Target, signal recognition particle 9 kDa protein from Panagrolaimus: MPYCLTFSDFEAAAKSLWSTASKKSPRLLLHYKNSGEIVFKVTDDISCFLFSTDQQTDLKNFEKLNIELMRMVVS

Starting antibody Fv: VH: EVQLVESGGGLVQPGGSLRLSCAASGFPSNYLYIHWVRQAPGKGLEWVASIEEVFETTSYADSVKGRFTISADTSKNTAYLQMNSLRAEDTAVYYCARFGDDYSGGYFSIPAFGYWGQGTLVTVSS VL: DIQMTQSPSSLSASVGDRVTITCRASQSIDDVLAWYQQKPGKAPKLLIYSASTLQSGVPSRFSGSRSGTDFTLTISSLQPEDFATYYCQQGYDPPYTFGQGTKVEIK

In silico complex, binder last:
Amino acid sequence: MPYCLTFSDFEAAAKSLWSTASKKSPRLLLHYKNSGEIVFKVTDDISCFLFSTDQQTDLKNFEKLNIELMRMVVS
Amino acid sequence: EVQLVESGGGLVQPGGSLRLSCAASGFPSNYLYIHWVRQAPGKGLEWVASIEEVFETTSYADSVKGRFTISADTSKNTAYLQMNSLRAEDTAVYYCARFGDDYSGGYFSIPAFGYWGQGTLVTVSS
Amino acid sequence: DIQMTQSPSSLSASVGDRVTITCRASQSIDDVLAWYQQKPGKAPKLLIYSASTLQSGVPSRFSGSRSGTDFTLTISSLQPEDFATYYCQQGYDPPYTFGQGTKVEIK
Repeated sequence: MPYCLTFSDFEAAAKSLWSTASKKSPRLLLHYKNSGEIVFKVTDDISCFLFSTDQQTDLKNFEKLNIELMRMVVS
Repeated sequence: EVQLVESGGGLVQPGGSLRLSCAASGFPSNYLYIHWVRQAPGKGLEWVASIEEVFETTSYADSVKGRFTISADTSKNTAYLQMNSLRAEDTAVYYCARFGDDYSGGYFSIPAFGYWGQGTLVTVSS
Repeated sequence: DIQMTQSPSSLSASVGDRVTITCRASQSIDDVLAWYQQKPGKAPKLLIYSASTLQSGVPSRFSGSRSGTDFTLTISSLQPEDFATYYCQQGYDPPYTFGQGTKVEIK
């Protein structure tokens, strides 16, 4: 049930947790499965969103998102 | 519909071992996030262990750390609790449980147990 | 670890009574608190999560509120099926700790 349908939905969820809605510090995680599946997770330990892919373009999108979120934290 | 069914409880001597199973249905494919919560006879509820299968994250209550091991088999949609070095104070009904979802436009894992099995009794007695 | 102090440990009440159960967290847990109902021989049932949000299928006579680290479960008009034990639980930080329970008995 916590799987987003698209990377765009996952990205929106991540930005929402980073901006103001989060109850705890959010973080972004990546996991390679033995199957070749790649799973992204964003969570503040209260809410949790996942996105699953086997596409290299999604890895690049994930890296871009991570950089964007790191800039939001730096004050 | 999400369903959780525990099995594997029974009578065991102190120092013995037992493996509990939690069979889940209605979960999305490749996602298994299961908790064990126990209740000693006439007592309250105690969280015991958790596993999130995708990231292979496990956690344990201090009372069971080093003695209990939680694991999962997604091909069987089942979580396991391996209980070793059992003690009398481990006597309880063991429930498997899952966090509830509360959001229809996207999904949240709420740290509140919305889904529970029926429980399986473990008795540790000489 | 976050301790949850629940009171009272038991109470006697009649059908139609307003019942209030309280739970105090030893530190801030924001609103990440759940209430459960448990009947003998049964698994707990989630009533309320996020301090005040009613779980689907739970009667509207149940409500929850928060003031700082103090949390309250209210049953506005007690029904025969409400005689049970009630637990609070914090979901903010593991270990996910429960209150010791409140047994609601028929007078």

The site combines a basic and hydrophobic strand surface (Arg27, Leu29 to His31, Lys33, Val39, Lys41, Thr43, Cys48 to Leu50) with loops (Met1 to Cys4, Lys23, Lys24, Asp45 to Ser47) and the helical Asp9. Binder residues carry H: or L: for the heavy or light chain, target residues have no prefix, and numbering is sequential along each chain. All structures, and all verdicts on whether binding rises, falls or holds, come from computation rather than measurement. Each variant is built on and compared with the best design so far, called the template.

H:P28I/N30H/G106F/S109Y scores far below the starting design. The model cannot place this variant reliably. In the template, H:Pro28 rests against Met1 and H:Asn30 has no stable partner, while H:Gly106 grazes Phe49 and H:Ser109 skims Ile46 to Cys48. Aromatic rings at these two small CDR-H3 positions may crowd the interface, though no swap is isolated.

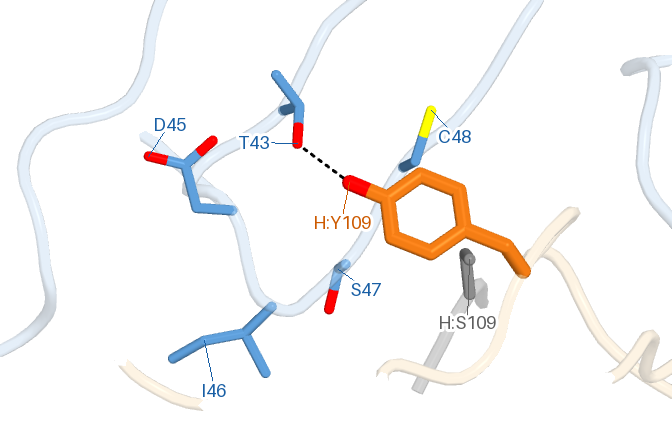
H:S109Y near Ile46, Ser47 and Cys48, with the old side chain in gray, the new one in orange and target residues in blue. Dashes in these pictures mark polar contacts in a single prediction; only those that persist from model to model count as bonds in the text.

H:P28L/E53R/F55Y is much less likely to bind, by the model, and finds no dependable pose. Arginine replaces the salt bridge from H:Glu53 to Lys33 with a like charge. Tyrosine adds a hydroxyl where H:Phe55 nestles among Leu29, Leu30, His31, Val39 and Lys41. Either could be costly, as could changing the proline beside Met1.

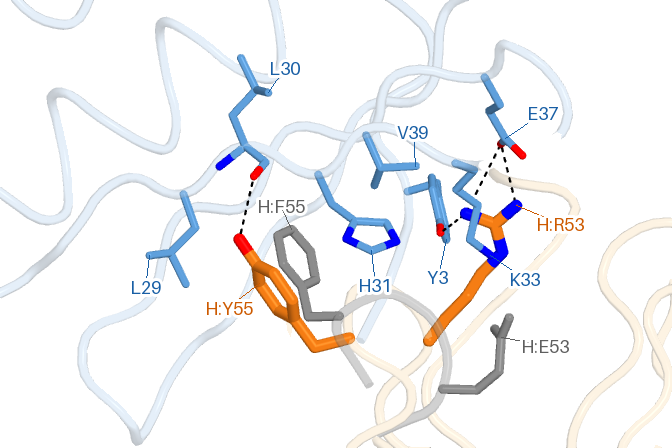
H:F55Y and H:E53R with Leu29, His31, Lys33 and Val39.

H:G106Y alone is expected to reduce affinity sharply. No reliable complex emerges. Since the glycine only brushes Phe49, the loop probably needs its small size or backbone freedom, which would also fit the earlier result with phenylalanine here.

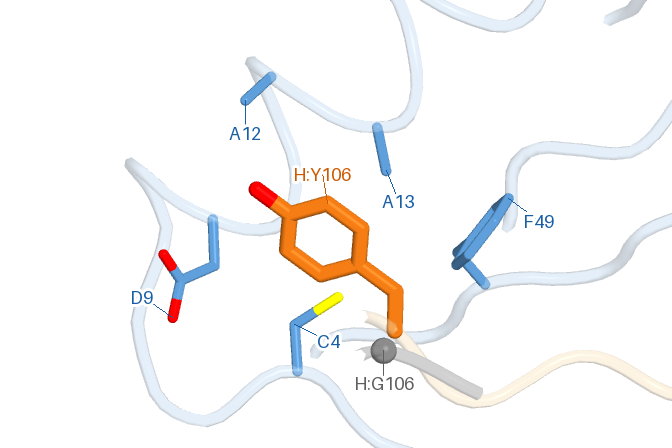
H:G106Y with Cys4, Asp9 and Phe49.

H:V54E/T57E scores above the template and replaces it. H:Glu54 keeps the valine's backbone hydrogen bond to His31 and its contact with Val39, adding another hydrogen bond to His31 and a salt bridge to Lys33. Where H:Thr57 had no lasting contact, H:Glu57 pairs with Arg27 and Lys41, and the unchanged H:Glu52 now also reaches Lys41. An acidic CDR-H2 appears to complement this basic face.

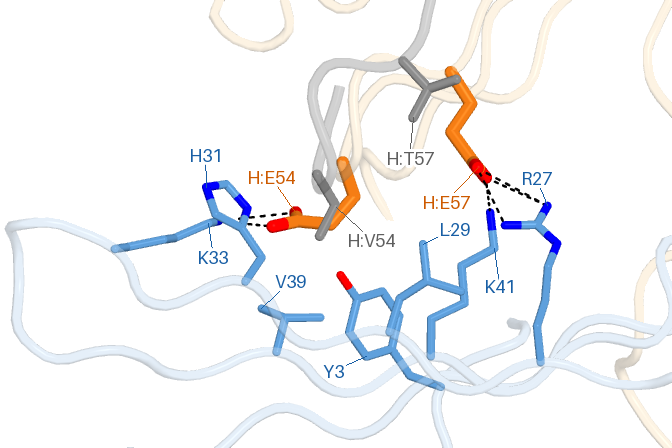
H:V54E and H:T57E with Arg27, His31, Lys33 and Lys41.

With H:F55M/P111G, predicted binding drops steeply. The model settles on no pose. Flexible methionine may fill the patch around Leu29 and Val39 less well than a flat ring, and glycine removes the rigid proline that leans on Ile46. The two effects cannot be separated.

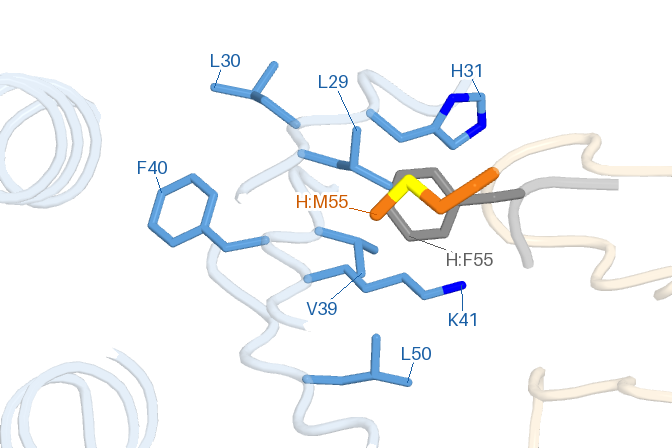
H:F55M with Leu29, His31, Val39 and Lys41.

H:S109P with L:V32I scores below the template. The proline gains contact with Phe49, where serine only skirted Pro2 and Ile46 to Cys48, but H:Phe108 loses its own contact with Phe49. L:Ile32 merely grazes Ile46, against which the valine sat firmly, and the salt bridge from L:Asp31 to Lys23 disappears. The new contact seems not to repay these losses.

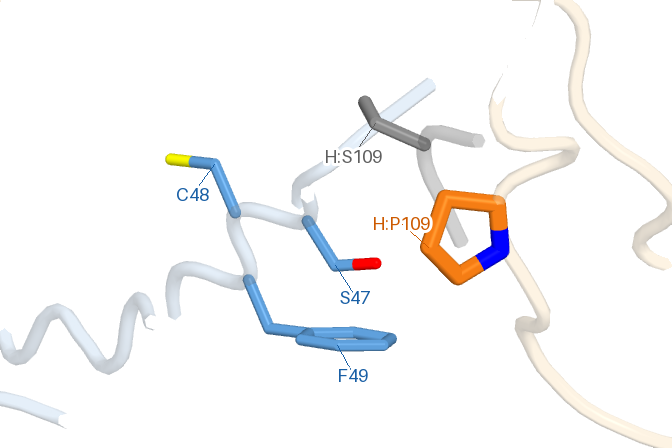
H:S109P with Ser47, Cys48 and Phe49, the old binder laid onto the new pose.

H:F55L/D101S with L:Y92H is far less likely to bind, by the model. Its placement is uncertain. The ring of H:Phe55 is again removed, along with an aspartate that only brushes Met1. Histidine also replaces L:Tyr92, which lies against Lys24 and Ile46 and makes a backbone hydrogen bond to Lys24. Shrinking two well-seated aromatic residues is a plausible cause.

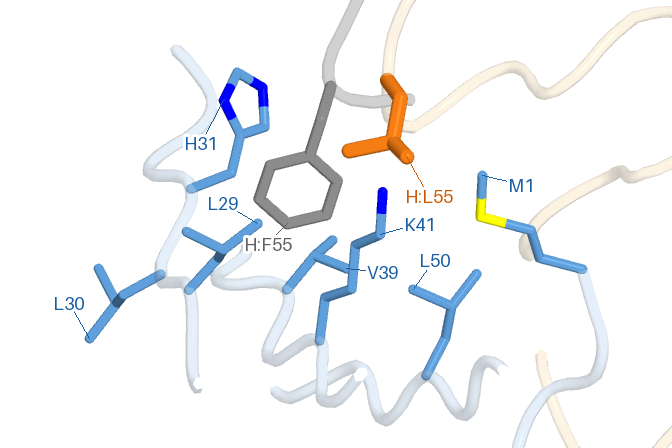
H:F55L with Leu29, His31, Val39 and Lys41.

H:Y103L/F108W leaves predicted affinity essentially unchanged, and the template stays. Neither tyrosine nor leucine at H:103 engages the target consistently in this design. H:Trp108 keeps the phenylalanine's contact with Phe49 and extends to Pro2, so a larger ring seems to fit without obvious benefit.

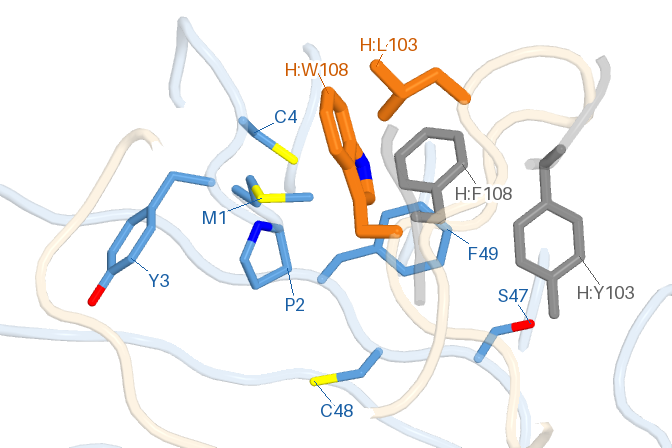
H:F108W and H:Y103L with Pro2, Cys48 and Phe49.

H:Y31E/E54Q/R98K/I110N falls far below the template in score. It yields no trustworthy complex. Glutamate puts a charge where H:Tyr31 covers the largely nonpolar Pro2, Tyr3 and Leu50, and glutamine at H:54 cannot form the salt bridge to Lys33. H:Arg98 and H:Ile110 only graze Met1 and Ile46, respectively. Losing the tyrosine is a likely contributor, though it is not tested alone.

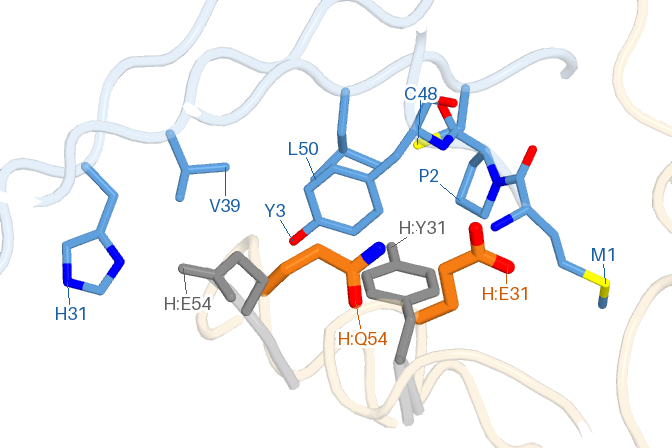
H:E54Q and H:Y31E with Pro2, Tyr3, His31 and Leu50, the variant laid onto the earlier design's pose.

H:E54V/S109N scores level with the template and is not kept. The restored valine retains the backbone bond to His31 and the Val39 contact, but the extra hydrogen bond, the Lys33 salt bridge and the pairing of H:Glu52 with Lys41 all go. H:Asn109 stays peripheral, like the serine. Unless asparagine compensates, this suggests that H:Glu57 supplies much of the earlier gain.

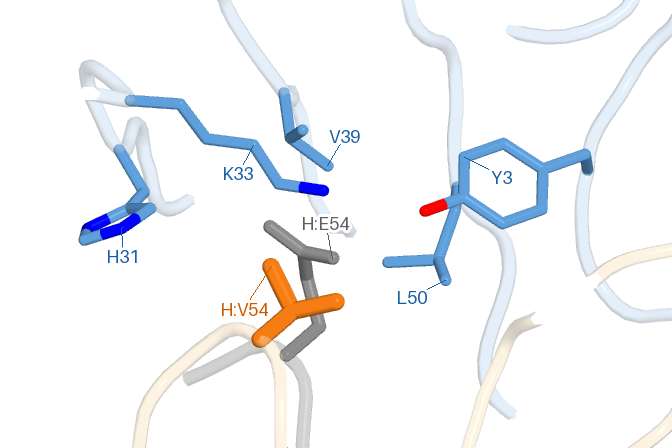
H:E54V with His31, Lys33 and Val39.

H:E57Y/G105D/F108L with L:D93G is expected to reduce affinity greatly. The model finds no convincing arrangement. The swaps remove the acids that pair with Arg27 and Lys41 (H:Glu57) and with Lys24 (L:Asp93), as well as the ring against Phe49. H:Gly105 has no regular contact but may shape the loop. Weaker charge complementarity is one reasonable explanation among several.

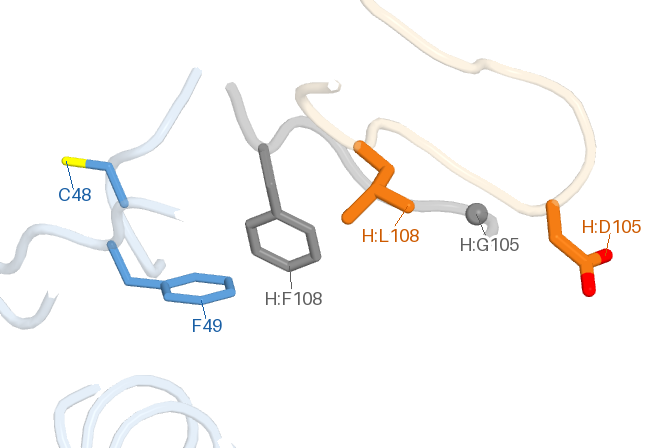
H:F108L and H:G105D with Cys48 and Phe49, the variant laid onto the earlier design's pose.

H:E57D/R98S/D101L/Y107R also scores far below the template. Its pose is unresolved. Aspartate keeps the charge at H:57 but may be too short to span Arg27 and Lys41. The other swaps surround Met1, which H:Arg98 and H:Asp101 graze and H:Tyr107 leans on. An arginine at H:107 could be unwelcome near the positively charged amino terminus.

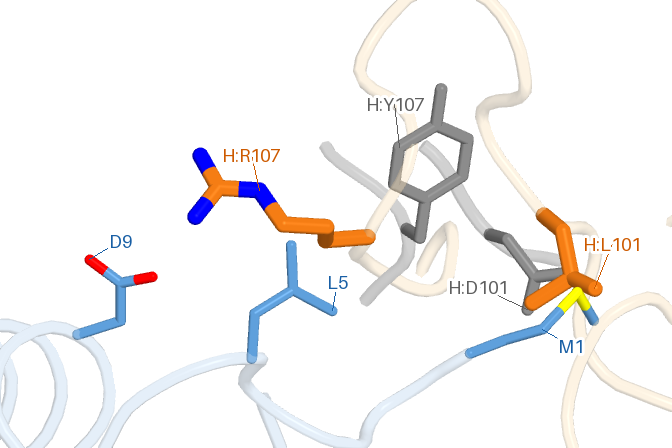
H:Y107R and H:D101L with Met1, Leu5 and Asp9, the variant laid onto the earlier design's pose.

H:I110M is expected to enhance affinity and becomes the template. Isoleucine and methionine both make only glancing contact with Ile46, so the contacts do not explain the gain. An unbranched, flexible side chain may sit more easily in this loop.

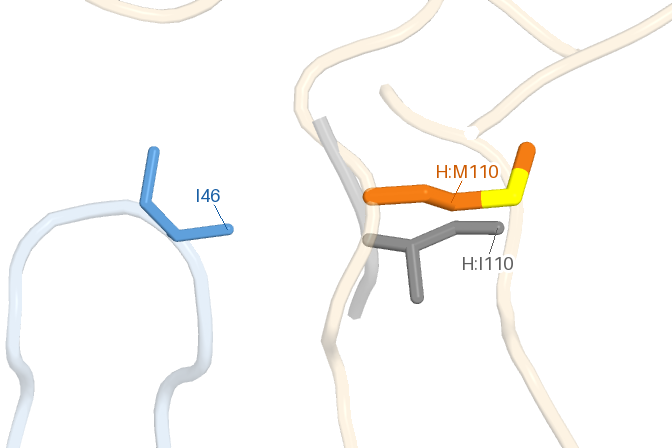
H:I110M beside Ile46.

H:S109N on its own makes no appreciable difference to the score and is set aside. Serine brushes Ile46 and Ser47, and asparagine just Ile46. Either small polar residue appears acceptable here.

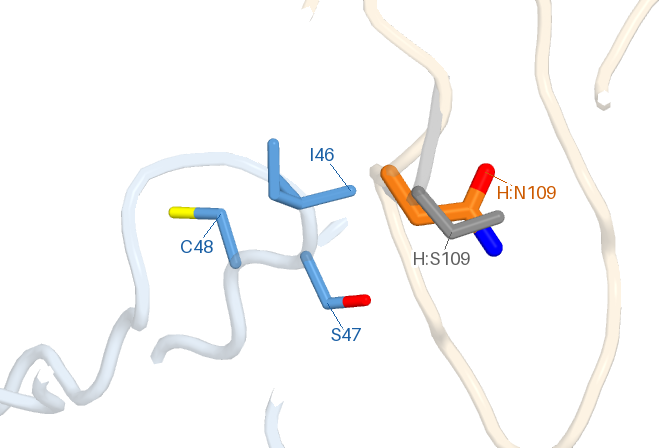
H:S109N with Ile46, Ser47 and Cys48.

H:R98K/Y107G/S109N/P111D is more likely to bind, by the model, and is carried forward. H:Tyr107, which in this template lies against Phe49, gives way to a glycine that hydrogen-bonds main chain to main chain with Met1 and Pro2. H:Asp102 now rests on Met1 and bonds to its backbone, and H:Tyr103 bonds to Ser47. In exchange, H:Asp111 touches Ile46 more lightly than the proline did, and H:Tyr31 loses Tyr3. H:Asn109 remains marginal, and H:98 stays out of contact. Removing the ring may let CDR-H3 settle against the amino terminus, but the credit belongs to the set.

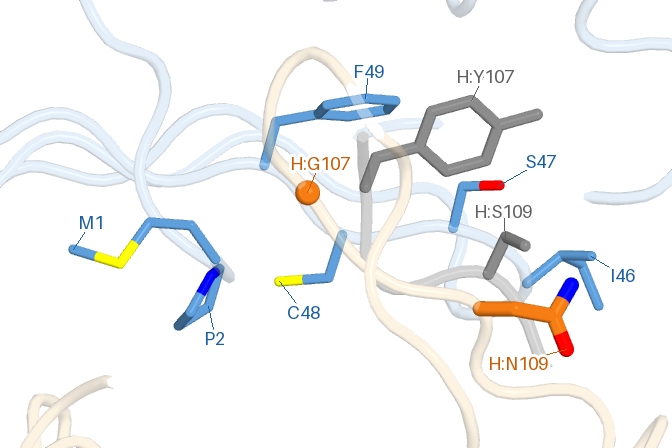
H:Y107G and H:S109N with Met1, Pro2, Ile46 and Phe49.

H:E53D/K98R/F99Y scores well below this new template, a large loss. None of these positions holds a steady target contact before or after, including H:53, which paired with Lys33 at the start. Yet H:Ser29 stops resting on Met1, and H:Tyr103 on Ser47. The cost is presumably indirect, through altered loop shape.

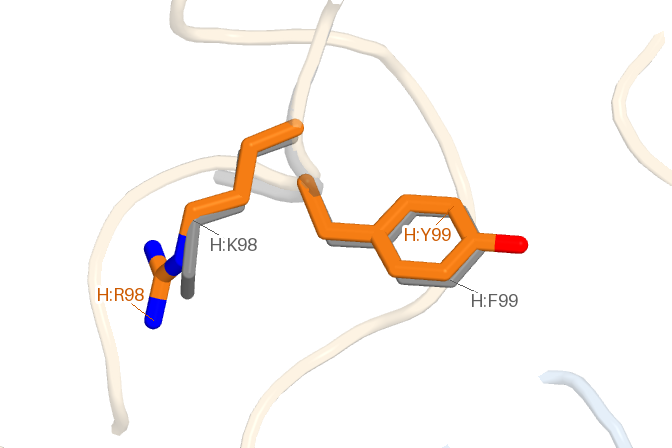
H:K98R and H:F99Y, with no target residue close enough to be drawn.

H:K98R/A112G with L:P94L is expected to enhance affinity and is adopted. The restored H:Arg98 just reaches Pro2, while H:112 and L:94 remain without stable contacts. This explains little, although glycine and the loss of a proline could relax the CDR3 loops. With H:K98R present here too, H:E53D or H:F99Y becomes the likelier source of the preceding loss.

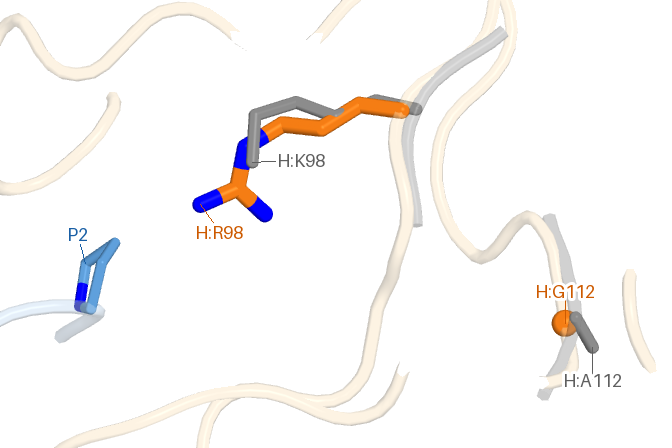
H:K98R and H:A112G with Pro2.

This variant is the best overall, scoring far above the start with a confidently modelled interface. It carries H:V54E/T57E/Y107G/S109N/I110M/P111D/A112G and L:P94L.

Final sequence: VH: EVQLVESGGGLVQPGGSLRLSCAASGFPSNYLYIHWVRQAPGKGLEWVASIEEEFEETSYADSVKGRFTISADTSKNTAYLQMNSLRAEDTAVYYCARFGDDYSGGGFNMDGFGYWGQGTLVTVSS VL: DIQMTQSPSSLSASVGDRVTITCRASQSIDDVLAWYQQKPGKAPKLLIYSASTLQSGVPSRFSGSRSGTDFTLTISSLQPEDFATYYCQQGYDLPYTFGQGTKVEIK

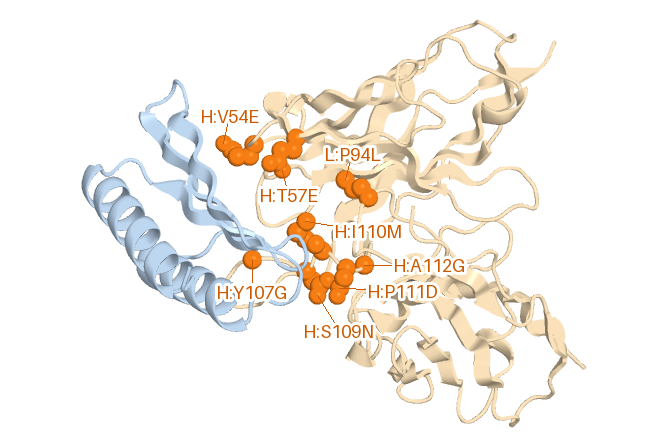
The final complex, with the target in pale blue, the binder in pale orange and side chains that differ from the start as orange spheres.

The predictions favor acids facing this target's basic residues: H:Glu57 at Arg27 and Lys41, L:Asp93 at Lys24 and, less critically, H:Glu54 at Lys33. Aromatic rings carry the nonpolar contacts, with H:Phe55 by Leu29 and Val39, H:Tyr31 over Pro2, Tyr3 and Leu50, and L:Tyr92 along Lys24. Every variant replacing one of these rings scores far lower, although always alongside other swaps.

In CDR-H3, the model prefers a loop able to pair its backbone with the target's. In the final complex, H:Gly107 bonds to Met1 and Pro2, H:Phe108 to Cys48, and H:Met110 to Ile46 while lying along Asp45 to Cys48. H:Asp102 and H:Tyr103 add hydrogen bonds to Met1 and Ser47. The favored side chains are glycine at H:106 and H:107, an aromatic at H:108, a small polar residue at H:109 and methionine at H:110, with L:Val32 retained against Ile46.

The clearest thing to avoid is a bulky ring at H:106. Less certainly, the predictions disfavor removing or shortening the acid at H:57, adding positive charge near Lys33, and making even conservative swaps at H:53 and H:99, which may support the loops without touching the target.